Biochemist: How does a small helical protein grip a surface where greasy side chains, charges and exposed backbone lie side by side? The target is a putative bacterial acetyltransferase, and the binder has 84 residues.

Target: MQPGWRILPADFDDARLQALLTLHLDGMRRYSPACGVHALDLSGLKAPGVTLYTLWHDQALLGMGALRLDPDGVAEIKSMRTHPDHLGRGVGRALLEHLIAEACRQGYRRLSLETGSGPAFDAALNLYGARGFKKGEAFGGYTASDFNQFYRLDLKPA

Starting binder: SEEEEIERKAKEFKELLEEFFQEAFYKRLNKEEFKEKLREFLEKNPKLFEAFAKSMGKDAEEWKDEFIEQMAEYYMMMKMAMMA

Here is the predicted structure of the unmutated complex.
């Protein structure tokens, strides 16, 4: 992780995070105009056991990633996003190492993820593969489809 | 007043709907499971859903199936956004 970079739990009231979340969720607003309940946009990130982490350099938000920790021993990576102005700087790698370290610290034996297929997901798949994640079967009650893929990393006890 | 009660119930419905979505994400529901559970939720809270529908200019019984489908499509797009 580069000098001066800091990873913190999300402050959902921070305008810089709100802006990044708006970019991340932009396509979703096209599909929810009838309800008018914008608080639903964050329901997945506020679900039980989920912590969103944010990566900062000084006042700049560089990226985010979430970790879900279930009581039954499932640990899952979710919502990885590098700010568009900070691509190619190793932001995703730094966030990934933080999520791995946190899952280990909490005593989890495996860190899993669901990701998509196609060119838009190639960078993420390369990141996970380079870190040693292996393709596997659906976990945690997920339904497999032609679009989603599942990866896991076995963790060493802390 | 009647308008105040409708707004109170609609607000309560929105709060319960947020909790419903959080639980759906927690249980990793697929689209069909989400629709089934949302229908059960609406049927267990018919007066709240009626008040919410009214606040949106809709008739609850006529709107129910469309509302469920719209919410399910939204839920599935949010699940995609939450992929790693």
């Amino acid at each position: 992780m580069q000098p001066g970079w800091r990873i913190l739990p999300a402050d959902f009231d921070d305008a810089r995070l709100q802006a990044l979340l708006t970019l991340h969720l932009d396509g979703m607003r096209r599909y929810s105009p009838a309800c008018g309940v914008h608080a639903l946009d964050l329901s997945g990130l506020k679900a039980p056991g989920v912590t969103l982490y944010t990566l900062w350099h000084d006042q700049a938000l560089l990226g985010m990633g979430a970790l879900r920790l279930d009581p039954d021993g499932v640990a899952e990576i979710k919502s990885m996003r590098t700010h568009p102005d900070h691509l190619g700087r190793g932001v995703g790698r730094a966030l990934l190492e933080h999520l791995i370290a946190e899952a280990c610290r909490q005593g989890y034996r495996r860190l899993s993820l669901e990701t998509g297929s196609g060119p838009a997901f190639d960078a993420a798949l390369n990141l996970y593969g380079a870190r040693g994640f292996k393709k596997g079967e659906a976990f945690g009650g997920y339904t497999a489809s032609d679009f989603n893929q599942f990866y896991r990393l076995d963790l060493k006890p802390a | 007043s009647e308008e105040e009660e409708i707004e109170r119930k609609a607000k309560e419905f929105k709060e319960l709907l947020e909790e419903f979505f959080q639980e759906a994400f927690y249980k990793r529901l697929n689209k069909e499971e989400f629709k089934e559970k949302l229908r059960e939720f609406l049927e267990k809270n018919p007066k709240l859903f009626e008040a919410f529908a009214k606040s949106m200019g809709k008739d609850a019984e006529e709107w129910k199936d469309e509302f469920i489908e719209q919410m399910a499509e939204y839920y599935m797009m949010m699940k995609m956004a939450m992929m790693a």

Structural biologist: We can compare each mutant with the parent sequence, meaning the best design so far. All structures and binding effects here are computed, not measured.

Biochemist: Does glutamine in place of Met56, in the binder's third helix, weaken or strengthen binding?

Structural biologist: Strengthens, the predictions say. Methionine simply rests against the target's Cys35. Glutamine keeps that contact and adds a hydrogen bond to the Cys35 backbone, which plausibly explains the gain. This mutant becomes the parent sequence.

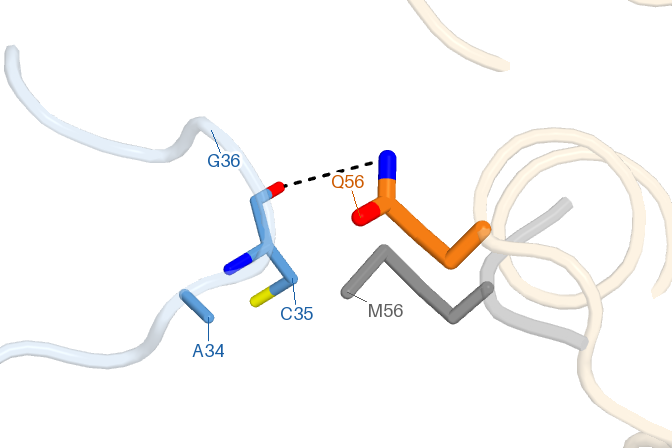
Glutamine (orange) in place of binder Met56 (gray), beside target Ala34, Cys35 and Gly36 (blue). Only one of the repeated predictions is pictured each time, with dashes for its possible hydrogen bonds; the discussion ignores those that don't recur across predictions.

Biochemist: Could leucine in place of Arg28, in a binder loop, weaken the interaction?

Structural biologist: Yes, it likely weakens it greatly. Arginine forms salt bridges with target Asp70 and Glu76 and a hydrogen bond to the Gly140 backbone, despite the like-charged Arg68 nearby. Leucine's side chain can supply none of these, and the mutant cannot be placed reliably on the target.

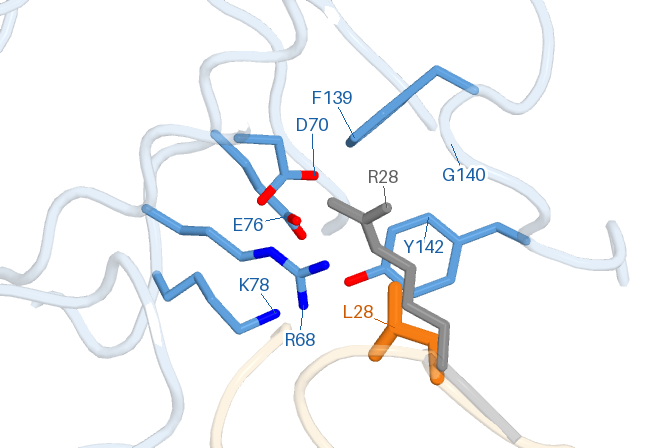
Leucine in place of Arg28, overlaid on the parent's pose near target Arg68, Asp70 and Glu76.

Biochemist: In the fourth helix, does asparagine in place of Tyr74, with tryptophan in place of Met80, favour binding or disfavour it?

Structural biologist: Strongly disfavours it, as modelled. Tyrosine hydrogen-bonds to target Asp41 and nestles among Met28, Ser32, Pro33 and Leu40, whereas asparagine only grazes Tyr31 and Ser32. Tryptophan loses methionine's contact with target Phe147. Either loss could be responsible.

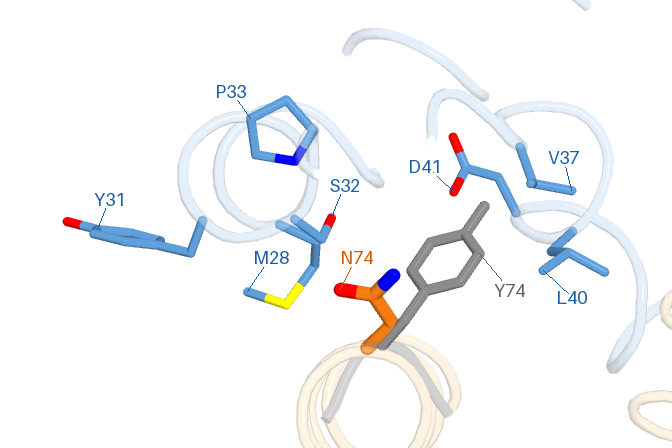
Asparagine in place of Tyr74, with target Tyr31, Ser32, Leu40 and Asp41.

Biochemist: Is binding weaker or stronger with isoleucine in place of Met78 and tryptophan in place of Met82, in that same helix?

Structural biologist: Neither; predicted binding is steady, so the parent sequence stays. Isoleucine trades target Met28 for Leu40. Tryptophan reaches target Leu21, His24 and Leu25, keeping the backbone bond to Ser79. Binder Tyr74 loses some packing, however, so gains and losses may cancel.

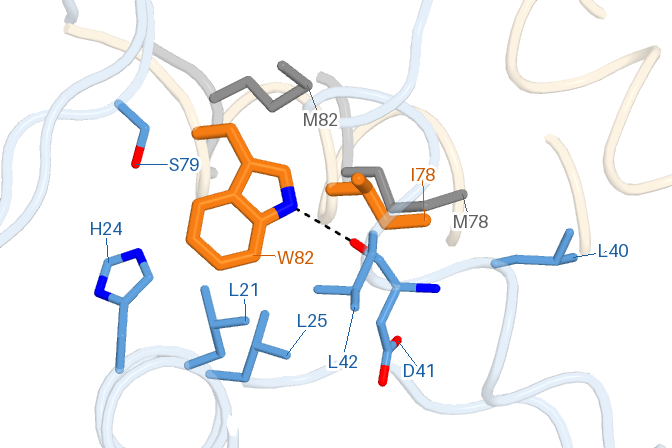
Isoleucine in place of Met78 and tryptophan in place of Met82, with target His24, Leu25, Leu40 and Ser79.

Biochemist: Could methionine in place of Gln22, in the first helix, weaken the interaction?

Structural biologist: Yes, a large drop is expected. Glutamine lies along target Ser43, Lys46 and Ala47, while methionine retains only Ser43. The two are similar in size, which suggests that this partly polar patch suits an amide better.

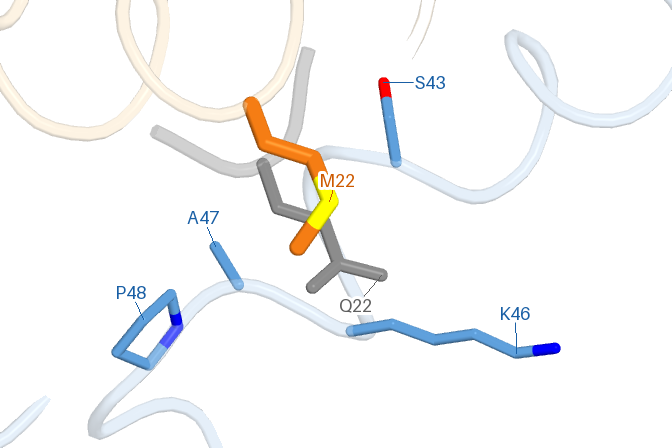
Methionine in place of Gln22, with target Ser43, Lys46 and Ala47.

Biochemist: Does glutamine in place of Tyr26, further along that helix, favour binding or disfavour it?

Structural biologist: Disfavours it heavily in the prediction. Tyrosine leans on target Pro48, and its backbone hydrogen-bonds to Arg68. Aromatic rings pair well with proline, so losing the ring may matter, but the mutant has no trustworthy bound structure to inspect.

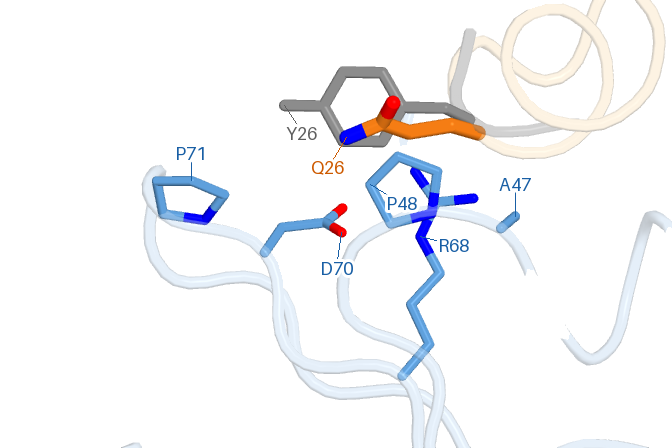
Glutamine in place of Tyr26, overlaid on the parent's pose near target Pro48 and Arg68.

Biochemist: Does serine in place of Gln22 weaken or strengthen binding?

Structural biologist: Weakens, by the computed ranking, though less than methionine does. Serine hydrogen-bonds to the backbone of target Ser43 but gives up Lys46 and Ala47. I infer that both polarity and reach count here.

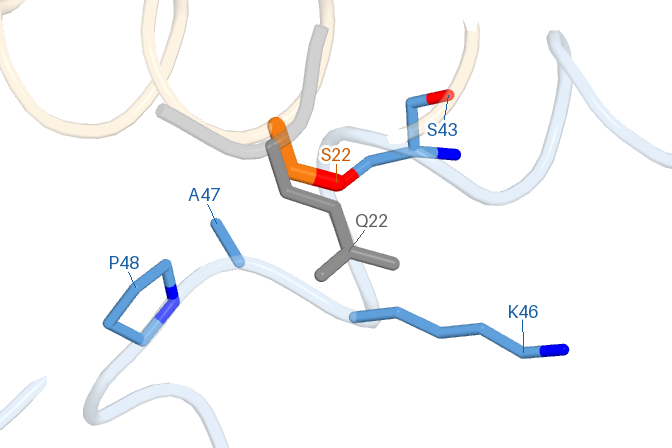
Serine in place of Gln22, with target Ser43, Lys46 and Ala47.

Biochemist: Could tryptophan in place of Tyr74 weaken the interaction?

Structural biologist: Yes, it is predicted to. The larger ring still finds plenty to touch, including target Met28, Tyr31 and Leu40, but the hydrogen bonds to Asp41's side chain and backbone disappear. Aromatic bulk apparently cannot stand in for tyrosine's hydroxyl.

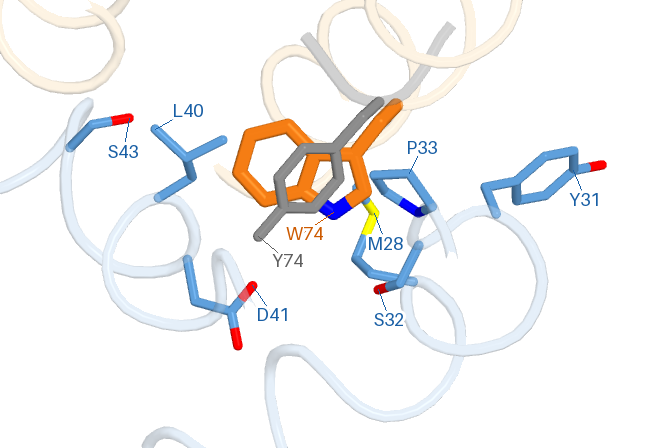
Tryptophan in place of Tyr74, with target Met28, Tyr31, Leu40 and Asp41.

Biochemist: Take two loop replacements, serine in place of Arg28 and arginine in place of Met83. Favourable or unfavourable?

Structural biologist: Very unfavourable for modelled binding. Arg83 keeps methionine's contacts with target Glu114, Thr115 and Phe147 and adds a salt bridge to Glu114. Serine, though, forfeits the bridges to target Asp70 and Glu76, and binder Phe25 loses its backbone bond to target Arg68. Those losses may dominate, but the replacements aren't separated.

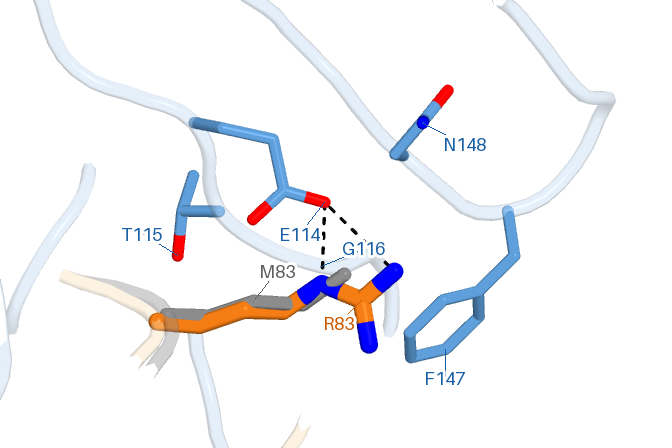
Arginine in place of Met83, with target Glu114, Thr115 and Phe147.

Biochemist: Does asparagine in place of Met82 weaken or strengthen binding?

Structural biologist: Neither; it is expected to hold steady, and the parent sequence keeps methionine. Packing against target Gly44, Leu45 and Lys78 gives way to extra hydrogen bonding with Ser79. The existing backbone bond to Ser79 survives, as with tryptophan, perhaps explaining this position's tolerance.

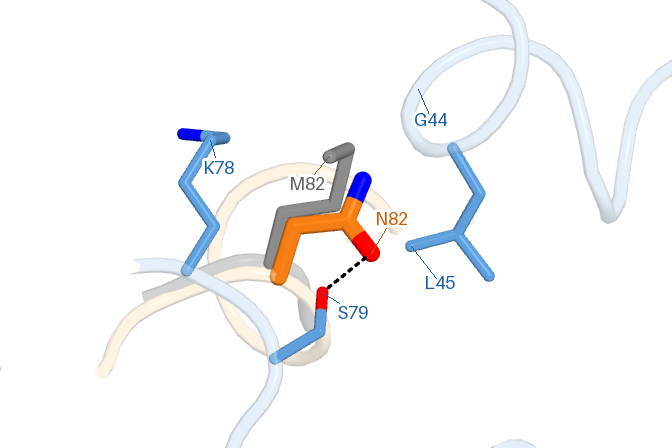
Asparagine in place of Met82, with target Gly44, Leu45, Lys78 and Ser79.

Biochemist: Could leucine in place of Met78 weaken the interaction?

Structural biologist: Unlikely; it is predicted to strengthen it, and leucine joins the parent sequence. Methionine touches target Met28 and Asp41, while leucine here touches only Asp41, so the contacts don't explain the gain. Possibly the less flexible side chain costs less to hold in place.

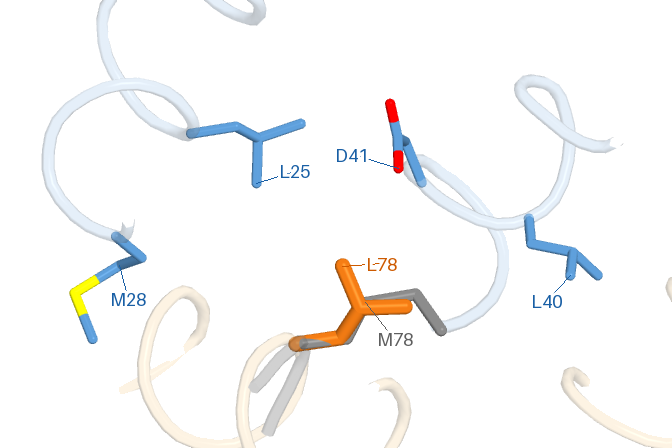
Leucine in place of Met78, with target Leu25, Met28, Leu40 and Asp41.

Biochemist: Does glutamine in place of Leu78, with leucine in place of Ala81 one turn along, favour binding or disfavour it?

Structural biologist: Disfavours it sharply, as computed. Glutamine adds hydrogen bonds to the target backbone at Leu40, Ser43 and Gly44. Leu81 keeps alanine's backbone bond to target His24 and gains Leu25 and Met28, so the contacts offer no clear reason. Burying an amide or crowding the helix might be costly.

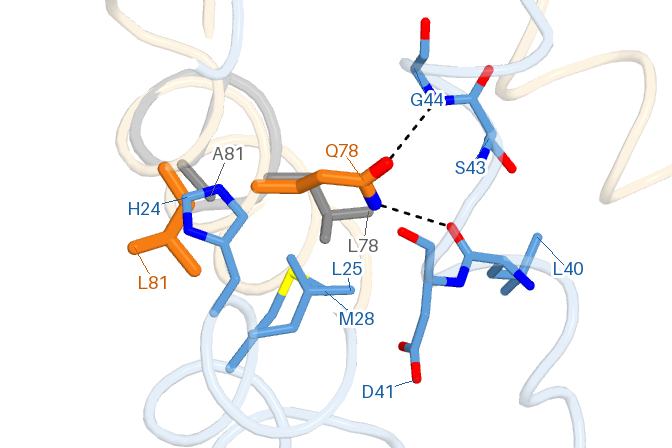
Glutamine in place of Leu78 and leucine in place of Ala81, with target His24, Met28, Leu40 and Gly44.

Biochemist: Does tryptophan in place of Met71, in the fourth helix, weaken or strengthen binding?

Structural biologist: Weakens, by a wide predicted margin. Methionine meets target Pro33, and tryptophan extends to Cys35 and Leu40 too. Added contact doesn't account for a decline, though the rigid ring may fit awkwardly against this target loop.

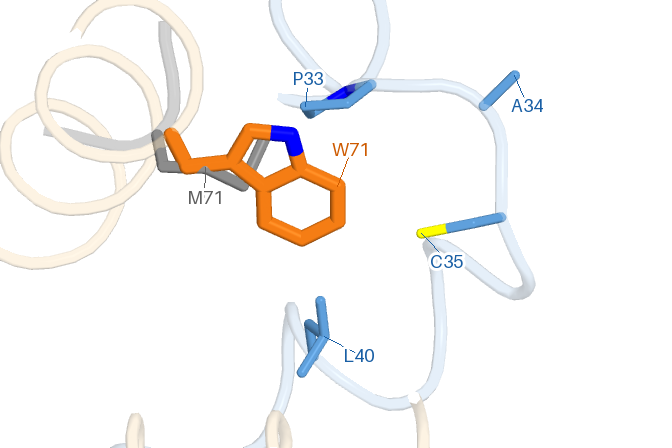
Tryptophan in place of Met71, with target Pro33, Cys35 and Leu40.

Biochemist: Could leucine in place of Lys14 and glutamine in place of Glu23, both in the first helix, weaken the interaction?

Structural biologist: Unlikely; the pair is expected to strengthen it, and both enter the parent sequence. Leucine only brushes target Val37, where lysine rests, and glutamine skims Pro48, whereas glutamate has no lasting partner. Elsewhere, binder Phe21 gains target Ser43, and binder Tyr74 hydrogen-bonds to the target's Val37 backbone. The binder may settle differently, but neither replacement alone can take the credit.

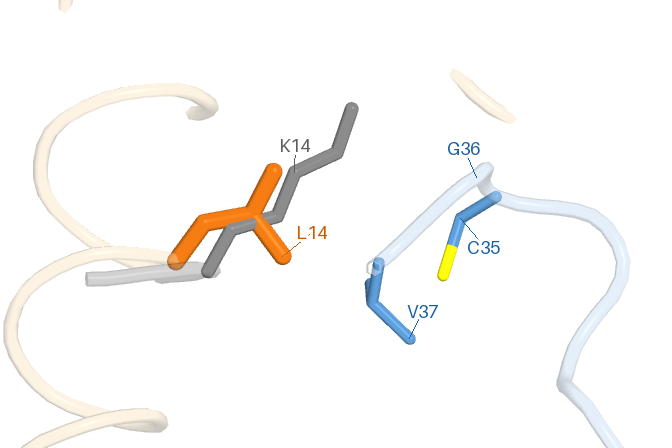
Leucine in place of Lys14, with target Cys35, Gly36 and Val37.

Biochemist: Does leucine in place of Gln22 favour binding or disfavour it?

Structural biologist: Greatly disfavours it, in the model. Leucine keeps target Ser43 and Lys46 but loses Ala47, and binder Tyr74 loses its bond to target Val37. As with methionine, a nonpolar side chain seems ill suited here.

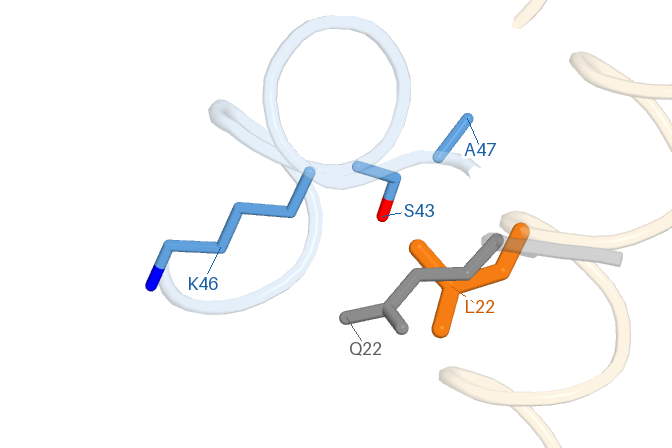
Leucine in place of Gln22, with target Ser43, Lys46 and Ala47.

Biochemist: Is binding weaker or stronger with asparagine in place of Phe25, in the first helix, and leucine in place of Gln56?

Structural biologist: Much weaker, the prediction says. Asparagine retains target Gly44 and the backbone bond to Arg68 but lacks the ring's contact with Ser43. Leucine sits against target Cys35, which glutamine by now only grazes. The missing ring or the missing amide could be to blame.

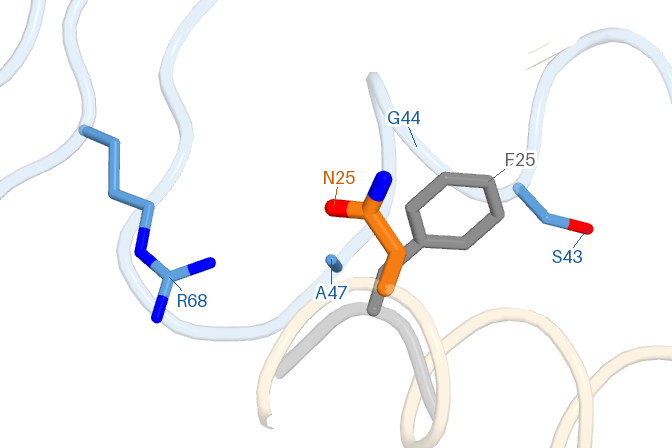
Asparagine in place of Phe25, with target Ser43, Gly44 and Arg68.

Biochemist: Could tyrosine in place of both Leu14 and Arg28 weaken the interaction?

Structural biologist: Yes, severe weakening is predicted, and no dependable bound arrangement emerges. Leu14 has only a glancing contact with target Val37 to lose, whereas Arg28 has its salt bridges to target Asp70 and Glu76. I suspect the lost charge, since every mutant lacking that arginine fares badly.

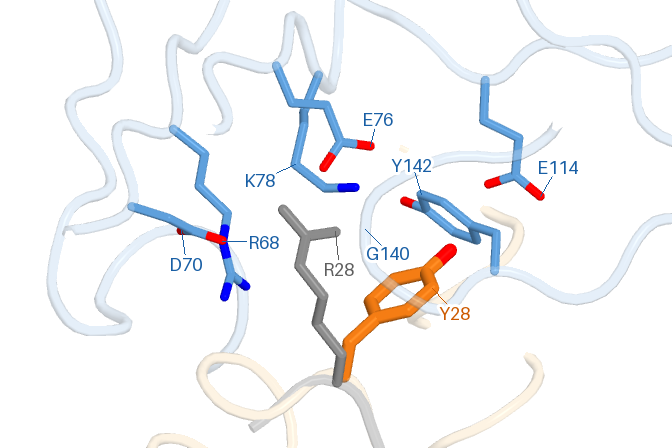
Tyrosine in place of Arg28, overlaid on the parent's pose near target Arg68, Asp70 and Glu76.

Biochemist: Which design comes out best overall?

Structural biologist: The one carrying Leu14, Gln23, Gln56 and Leu78. Its predicted binding is far better than the starting binder's, and its interface is modelled with confidence.

Its sequence: SEEEEIERKAKEFLELLEEFFQQAFYKRLNKEEFKEKLREFLEKNPKLFEAFAKSQGKDAEEWKDEFIEQMAEYYMMLKMAMMA

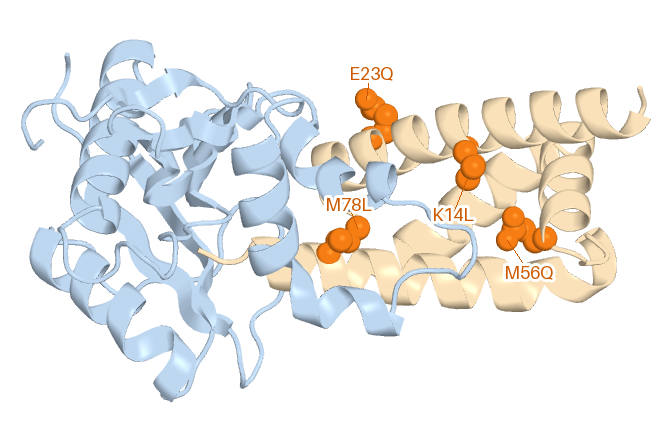
The final complex, with the target pale blue, the binder pale orange and side chains that differ from the start as orange spheres.

Biochemist: So what does this target want from a binder?

Structural biologist: The predictions favour two helices and their adjoining loops, with well-placed polar groups amid the packing. On the binder, that means arginine at 28 for target Asp70 and Glu76, tyrosine at 74 for target Asp41, and glutamine at 22 along target Ser43, Lys46 and Ala47. They also favour tyrosine at 26 against target Pro48, leucine at 78, glutamine at 56, probably a ring at 25, and the uncharged pair at 14 and 23.

Binder Leu17 and Phe21 cover target Leu40, and the binder's tail pairs its backbone with target Ser79 and Glu114, leaving some freedom in the side chain at 82. The predictions argue against removing the charge at 28, a greasy residue at 22, tryptophan at 71 or 74, and glutamine at 78 combined with leucine at 81, even where such replacements add contacts.